# Antibody Fv swaps against an anti-sigma factor antagonist

Target, an anti-sigma factor antagonist from Actinomycetes (residues unprefixed): MELSLATRVVAAHTVLEVGGEVDVYTAPKLRERIGELLESGVTAVVVDLARVDFMDSTGLGVLVGAQRRARTAGATFGVVCSRESLLKIFRITALDQVLPLYPSVDAATAS

Starting Fv (heavy chain H: and light chain L:, each numbered sequentially): VH: EVQLVQSGAEVKKPGSSVKVSCKASGGKISDYFISWVRQAPGQGLEWMGVIAPLIGAKNYAQKFQGRVTITADESTSTAYMELSSLRSEDTAVYYCARLLLFRETLDYWGQGTLVTVSS VL: NFMLTQPHSVSESPGKTVTISCTRSSGSIRSNYKQWYQQRPGSAPTTVIYENSKRPSGVPDRFSGSIDSSSNSASLTISGLKTEDEADYYCQSLGDTKLTLVFGGGTKLTVL

Modelled complex:
Amino acid sequence: MELSLATRVVAAHTVLEVGGEVDVYTAPKLRERIGELLESGVTAVVVDLARVDFMDSTGLGVLVGAQRRARTAGATFGVVCSRESLLKIFRITALDQVLPLYPSVDAATAS
Amino acid sequence: EVQLVQSGAEVKKPGSSVKVSCKASGGKISDYFISWVRQAPGQGLEWMGVIAPLIGAKNYAQKFQGRVTITADESTSTAYMELSSLRSEDTAVYYCARLLLFRETLDYWGQGTLVTVSS
Amino acid sequence: NFMLTQPHSVSESPGKTVTISCTRSSGSIRSNYKQWYQQRPGSAPTTVIYENSKRPSGVPDRFSGSIDSSSNSASLTISGLKTEDEADYYCQSLGDTKLTLVFGGGTKLTVL
Repeated sequence: MELSLATRVVAAHTVLEVGGEVDVYTAPKLRERIGELLESGVTAVVVDLARVDFMDSTGLGVLVGAQRRARTAGATFGVVCSRESLLKIFRITALDQVLPLYPSVDAATAS
Repeated sequence: EVQLVQSGAEVKKPGSSVKVSCKASGGKISDYFISWVRQAPGQGLEWMGVIAPLIGAKNYAQKFQGRVTITADESTSTAYMELSSLRSEDTAVYYCARLLLFRETLDYWGQGTLVTVSS
Repeated sequence: NFMLTQPHSVSESPGKTVTISCTRSSGSIRSNYKQWYQQRPGSAPTTVIYENSKRPSGVPDRFSGSIDSSSNSASLTISGLKTEDEADYYCQSLGDTKLTLVFGGGTKLTVL
């Protein structure tokens, strides 16, 4: 399935807009793009999941790994998610206690 | 194709421990949510716990909290379930199964491991 | 914290239709998907329904699943019963607040 990735800058944050499906076939592309951003020296990354139609467990792994990589690079990391089905998954896995989750890009970039 | 192959049957004395293994082939155990489910003779399925190495998560059913330990070894692609302080009512077939979290189903099951607890 | 209650046994003649219920004790049946597993003697369970009504590849279309909010229950319906359908059937759900699985008590289907 198709994965779309686009970046923009909002209030000194680099916002990676993710659309489509994140699965075993597309998750490596997302992982690579986040890595490229961190290697480029950006200090604040926000992954926006508002247009993600589907995510499997490999997608969760990418987000957890990205949090760790950002911390090592001295960058902040946030995730935008308002879809209740995904929020349920974050809650029952306790990832809402590990990943900084925000309801909107405005909330994630308000610092 | 994913396959889950479990260790062989065991006979244990009350008060001892058992450690059942679950080896994944056709994939890596570290990429999976692995659930453990047991079934006493003539009884229903009873959930014991789950491990998700990929996200560093695990959870146990309240009934088994304090007696069960679920682990995973990435180098051997093997999950383990250890149950301590065994009693006769722990006699059961123990299954591992892969949880597809976003479909909420156990899609691949191991063949089961019979553990008999008798004096 | 909730339970899933199934009848202990059901029976029906070949060619007929049977429905097995799975009633949730508290909270909404819609909070999580319901799965159904078939288990023949001596074998591990296999999925026959997931996401309330979807069939895995290889499961015949005479197996169907549904949920009903008014009775707070899920149902497995097997039409055109065959003798090979004789098995134990379990419904299952995730828990609401933690990563837990809840199984129904199981239903023994006898095909007379």

All structures and binding changes here are a prediction model's estimates, not measurements.

## H:F33Y and H:I55T

H:F33 lies against S57 and T93, while H:I55 touches L60, V64, T93 and L95. The mutant ranks far lower than the starting design, which remains the lead. Neither new side chain can be placed reliably, so contacts offer no explanation. Both swaps add a hydroxyl, which may suit this largely nonpolar patch poorly.

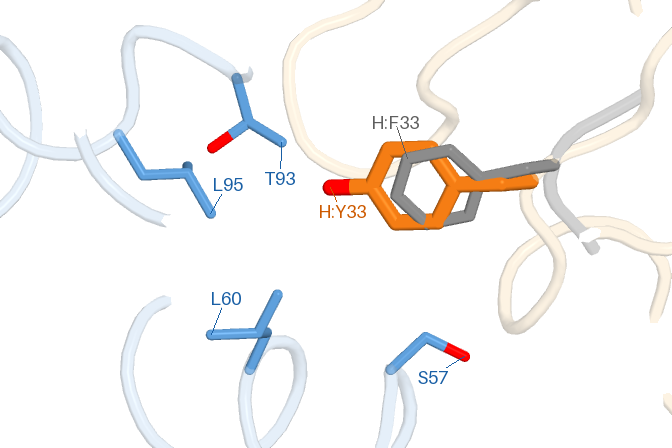
H:F33Y beside S57, L60, T93 and L95, with the old side chain gray, the new one orange and target residues blue. Throughout, dashed lines are the polar contacts of just the one model drawn; the discussion ignores those that don't recur across predictions.

## H:L100I and L:G95S

H:L100 in CDR-H3 has no consistent partner on the target, and L:G95 in CDR-L3 only grazes I92. Together the swaps are predicted to stabilize the complex, and this mutant becomes the current lead.

H:I100 reaches F54, while L:S95 still grazes I92. H:L101 gains I92, H:F102 gains D53, and L:S31 forms a backbone hydrogen bond with K88. In exchange, H:L54 loses G61, H:F102 loses L60, and L:L99 stops resting on I92. The branching of isoleucine may fit F54 better, though either swap could be responsible.

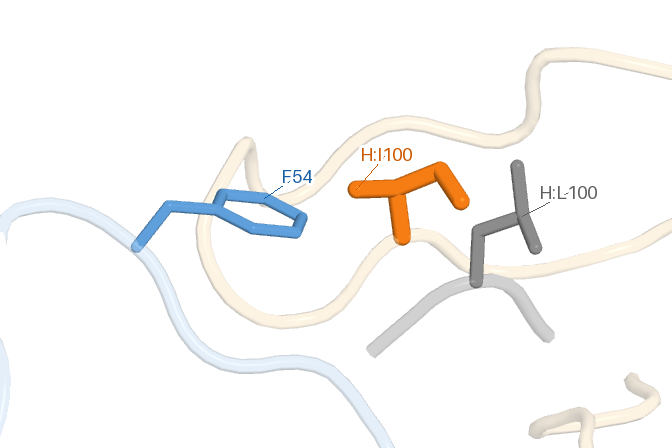
H:L100I next to the target's F54.

## H:A52L and H:T105I

H:A52 in CDR-H2 brushes S57, and H:T105 makes no lasting target contact. This mutant scores below the current lead and is dropped. H:L52 presses against S57, which also gains a backbone hydrogen bond with H:D31. These added contacts do not explain the result; the larger leucine may crowd its own loop.

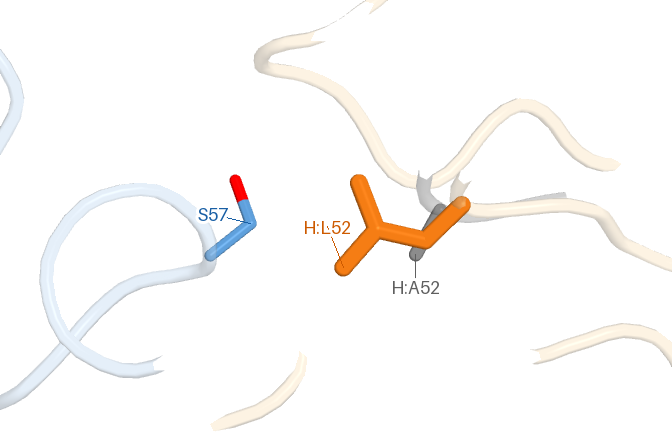
H:A52L next to the target's S57.

## H:Y32L and H:F102N

H:Y32 in CDR-H1 skims S57, and H:F102 in CDR-H3 rests on D53 and F54. The calculation strongly disfavors the pair, so the lead stands.

H:L32 has no stable contact. H:N102 keeps F54 and hydrogen-bonds to the backbone of M55 and D56, but H:I100 and H:R103 lose F54, and H:F33 loses a contact with L60. The polar bonds probably cannot replace a large aromatic surface.

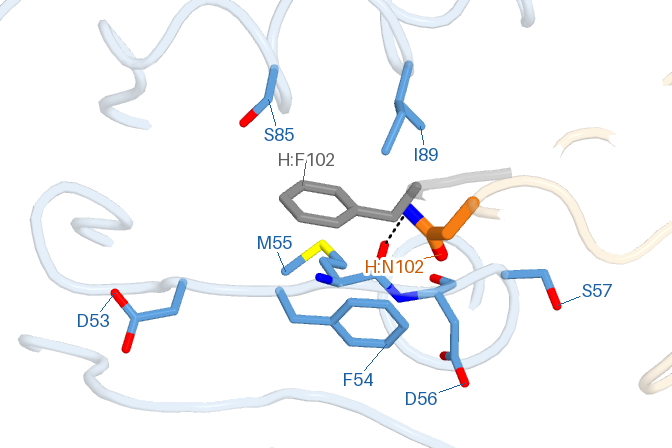
H:F102N among D53, F54, M55, D56, S57, S85 and I89.

## H:R103Y and L:N32S

H:R103 leans on F54, and L:N32 in CDR-L1 hydrogen-bonds to K88. The mutant ranks higher, and both swaps carry forward into the current lead.

H:Y103 keeps the F54 contact, whereas L:S32 only brushes K88. L:L99 regains I92 as H:L101 loses it. An aromatic ring plausibly suits F54 better than a flexible charged chain, and removing a positive charge may help near K88. Neither swap is tested alone.

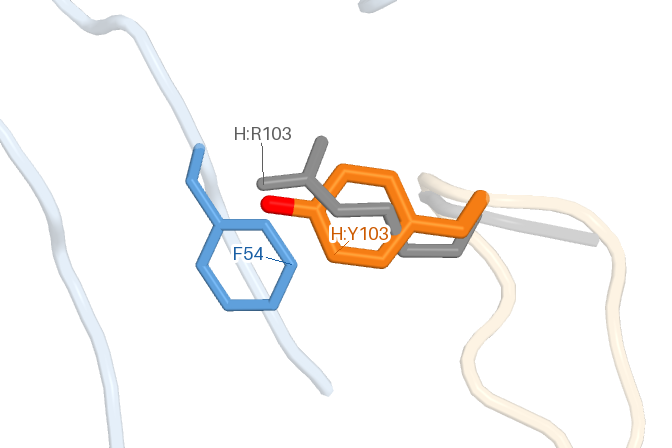
H:R103Y next to the target's F54.

## L:S95W and L:T97F

Both CDR-L3 residues make only glancing contact, L:S95 with K88 and I92, and L:T97 with R91 and I92. The swaps are predicted to be harmless but no real help, and they are not kept.

The new rings touch the same residues just as lightly. H:L101 regains I92, and backbone hydrogen bonds link L:D96 to R91 and L:L99 to I92. The rings probably bury too little surface to matter.

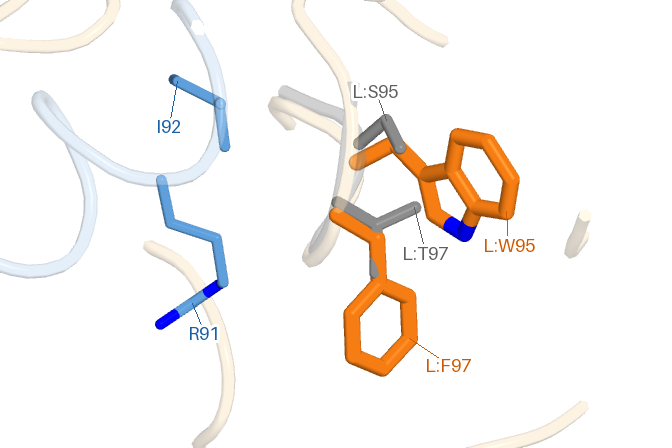
L:S95W and L:T97F near R91 and I92.

## H:Y32T and L:S31Y

H:Y32 lightly touches S57, and L:S31 has a backbone hydrogen bond with K88. This combination is predicted to destabilize the complex, leaving the lead unchanged.

Both new residues retain those contacts. H:D31 adds a backbone hydrogen bond with S57, while H:F33 loses L60. That loss also accompanies H:Y32L, so the tyrosine may help position its neighbor, although neither mutant isolates the effect.

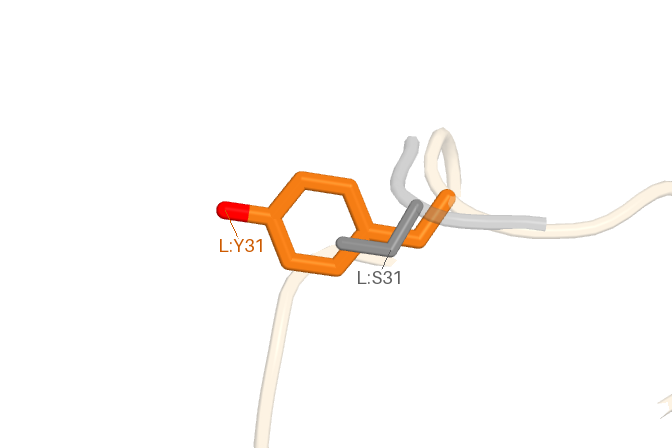
L:S31Y, with no target residue close enough to be drawn.

## H:D31R and H:F102I

H:D31 in CDR-H1 touches T58. In the current lead, H:F102 nestles among D53, F54, S85, L86 and I89. The mutant scores far below the lead and is discarded.

H:R31 shifts to V24 and forms a backbone hydrogen bond with S57. H:I102 retains only F54 and I89, and H:I100 loses F54. H:L101 and the L:L99 backbone gain contacts with I92. Isoleucine is nonpolar, but it seems too short to fill the space the ring occupies.

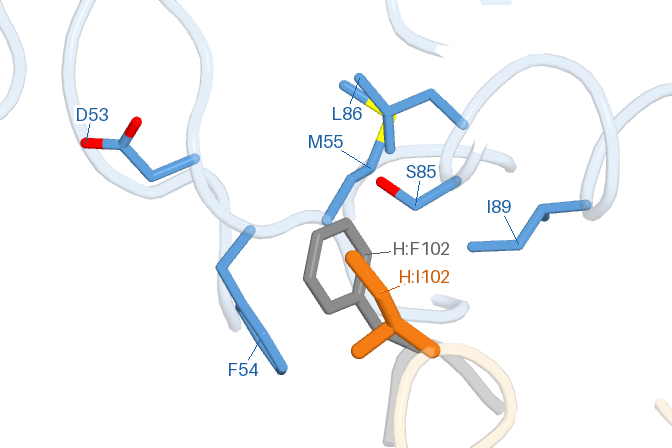
H:F102I among D53, F54, M55, S85, L86 and I89.

## H:F102N and L:Y33F

H:F102 bridges the target's D53–F54 loop and the helix bearing S85, L86 and I89. L:Y33 has no regular target contact. The pair is predicted to be very harmful, and the lead holds.

H:N102 touches F54 and I89 and again bonds to the M55 and D56 backbone, while L:F33 stays unengaged. H:D31 gains its S57 backbone bond, but H:F33 loses L60 and H:I100 loses F54. Seeing these losses recur with a different partner swap points to the missing ring at H:102.

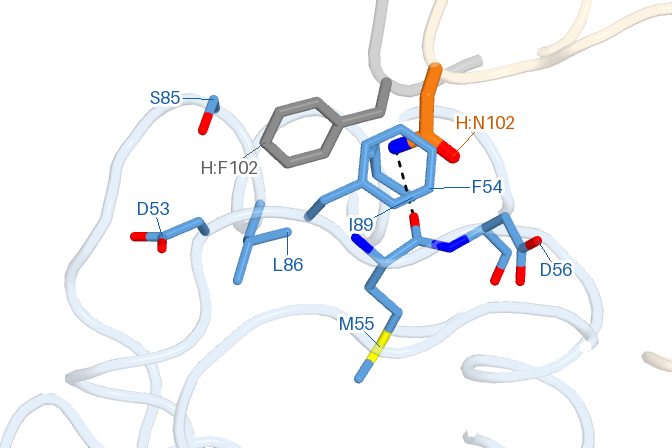
H:F102N among D53, F54, M55, D56, S85, L86 and I89.

## H:L54F and H:I55L

In CDR-H2, H:L54 sits against T58, and H:I55 against L60, T93 and L95. This mutant ranks much lower than the current lead and is set aside.

H:F54 trades T58 for S57 and L60, while H:L55 keeps T93 and L95 but loses L60. H:D31 again bonds to S57. Both swaps preserve nonpolar character, so the likely problem is shape.

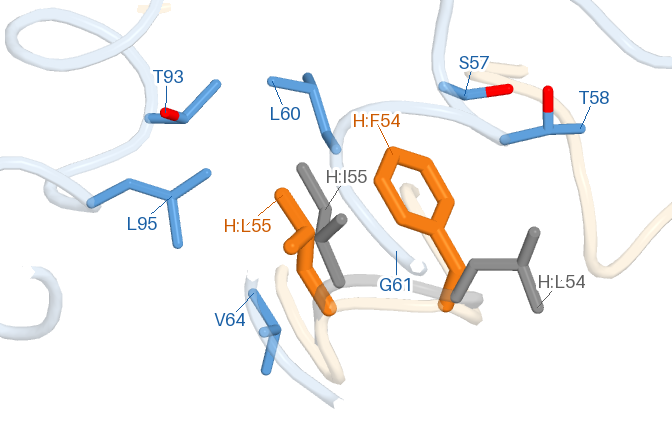
H:L54F and H:I55L beside S57, T58, L60, G61, V64, T93 and L95.

## L:L94M and L:K98W

In CDR-L3, L:L94 rests on I92, which L:K98 only skims. The calculation heavily disfavors the mutant, and neither swap is kept.

L:M94 hardly reaches I92, and L:W98 settles on T93 and A94. H:L101 gains I92, while L:L99 exchanges its packing there for a backbone hydrogen bond. Looser light-chain coverage of I92 may be the cost, or the tryptophan may displace the loop.

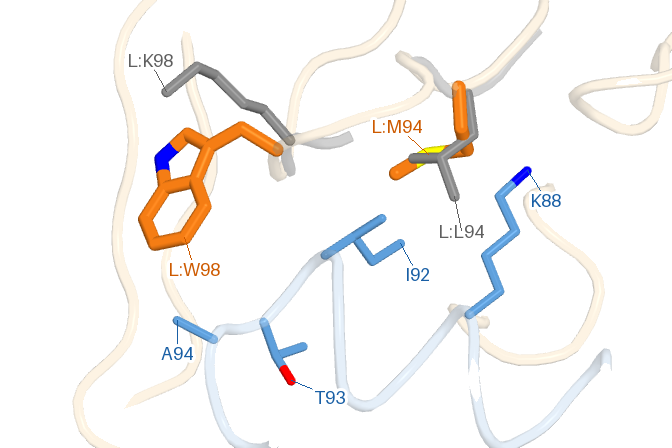
L:L94M and L:K98W near K88, I92, T93 and A94.

## H:F102I and L:Y33P

H:F102 contacts D53, F54, S85, L86 and I89, whereas L:Y33 has no firm partner. The swaps are predicted to destabilize the complex greatly, so the lead stays.

H:I102 again keeps only F54 and I89, and L:P33 brushes K88. Backbone bonds appear from H:D31 to S57 and from L:D96 to R91, but L:S31 loses its K88 bond and H:F33 loses L60. Proline may distort CDR-L1, compounding a poorer fit at H:102.

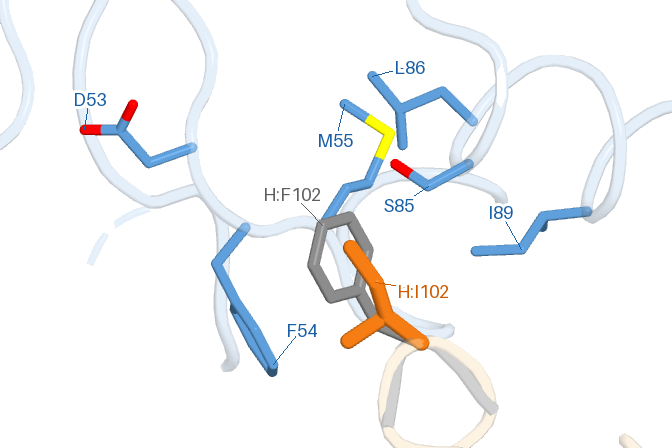
H:F102I with D53, F54, M55, S85, L86 and I89 around it.

## H:F102S and L:Y33E

The same positions change: H:F102, wedged between the F54 loop and the I89 helix, and the unengaged L:Y33. The mutant scores far below the current lead and is dropped.

H:S102 touches F54 and bonds to the M55 backbone but loses the helix. L:E33 finds no steady partner. H:D31 bonds to S57, and L:L99 trades packing for a backbone bond at I92. Serine probably leaves much of the ring's space empty.

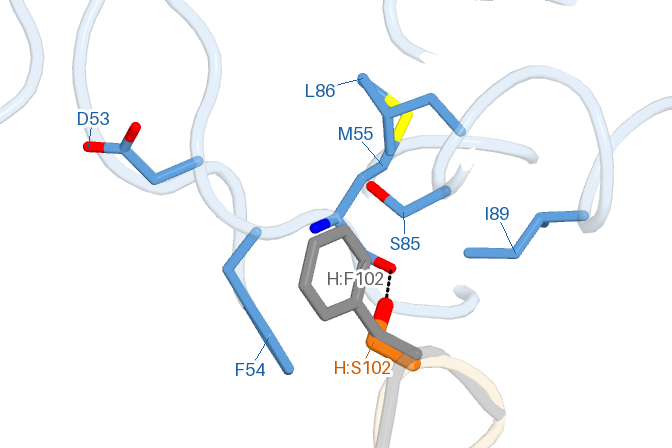
H:F102S among D53, F54, M55, S85, L86 and I89.

## H:D31N and H:T105V

H:D31 lies against T58, and H:T105 in CDR-H3 has no persistent target contact. The pair is predicted to be helpful, and the mutant becomes the current lead.

H:N31 keeps T58 and H:V105 stays unengaged, so contacts do not explain the gain. A neutral amide may be easier to bury than aspartate, or valine may steady the loop.

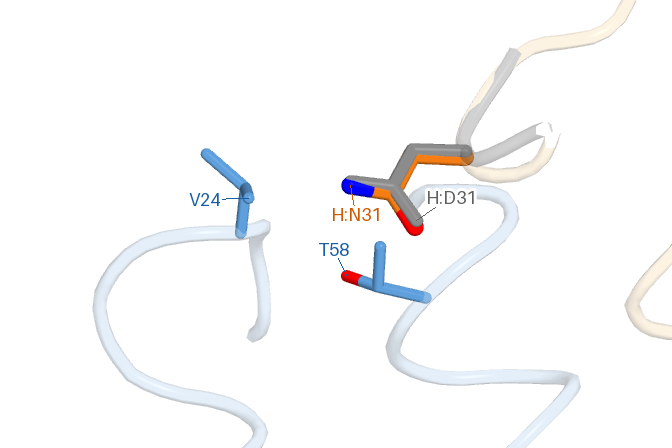
H:D31N near V24 and T58.

## The final design and what the target wants

The last lead is the best overall, ranking far higher than the start with a confidently predicted interface. It carries H:D31N, H:L100I, H:R103Y, H:T105V, L:N32S and L:G95S.

Final sequence: VH: EVQLVQSGAEVKKPGSSVKVSCKASGGKISNYFISWVRQAPGQGLEWMGVIAPLIGAKNYAQKFQGRVTITADESTSTAYMELSSLRSEDTAVYYCARLILFYEVLDYWGQGTLVTVSS VL: NFMLTQPHSVSESPGKTVTISCTRSSGSIRSSYKQWYQQRPGSAPTTVIYENSKRPSGVPDRFSGSIDSSSNSASLTISGLKTEDEADYYCQSLSDTKLTLVFGGGTKLTVL

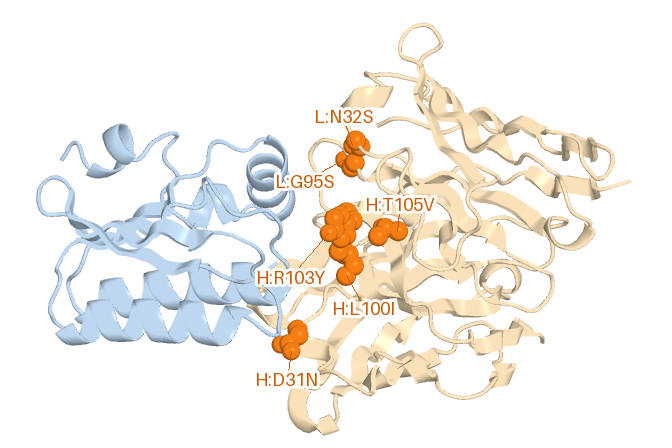
The whole final complex, with the target pale blue, the binder pale orange and side chains that differ from the start as orange spheres.

The predictions favor a nonpolar and aromatic CDR-H3. H:F102 spans D53, F54, L86 and I89, supported by H:I100 and H:Y103 on F54 and by H:L101 on I89. Every mutant replacing that ring with asparagine, isoleucine or serine ranks far lower, though each carries a second swap.

At the neighboring patch, they favor aromatic H:F33 against S57, L60 and T93, branched H:I55 against L60, T93 and L95, and H:L54 with neutral H:N31 at T58. Leucines L:L94 and L:L99 cover I92. K88 takes polar partners in the final model: a salt bridge from H:E104, a backbone bond with L:S31 and a hydrogen bond from L:S32.

The calculations argue against making the nonpolar anchors polar, and mutants with added bulk at H:52, H:54, L:31 or L:98 all rank lower. Large rings at L:95 and L:97 bring no predicted benefit. Extra hydrogen bonds appear in many disfavored mutants, so they seem a poor substitute for well-fitted nonpolar side chains.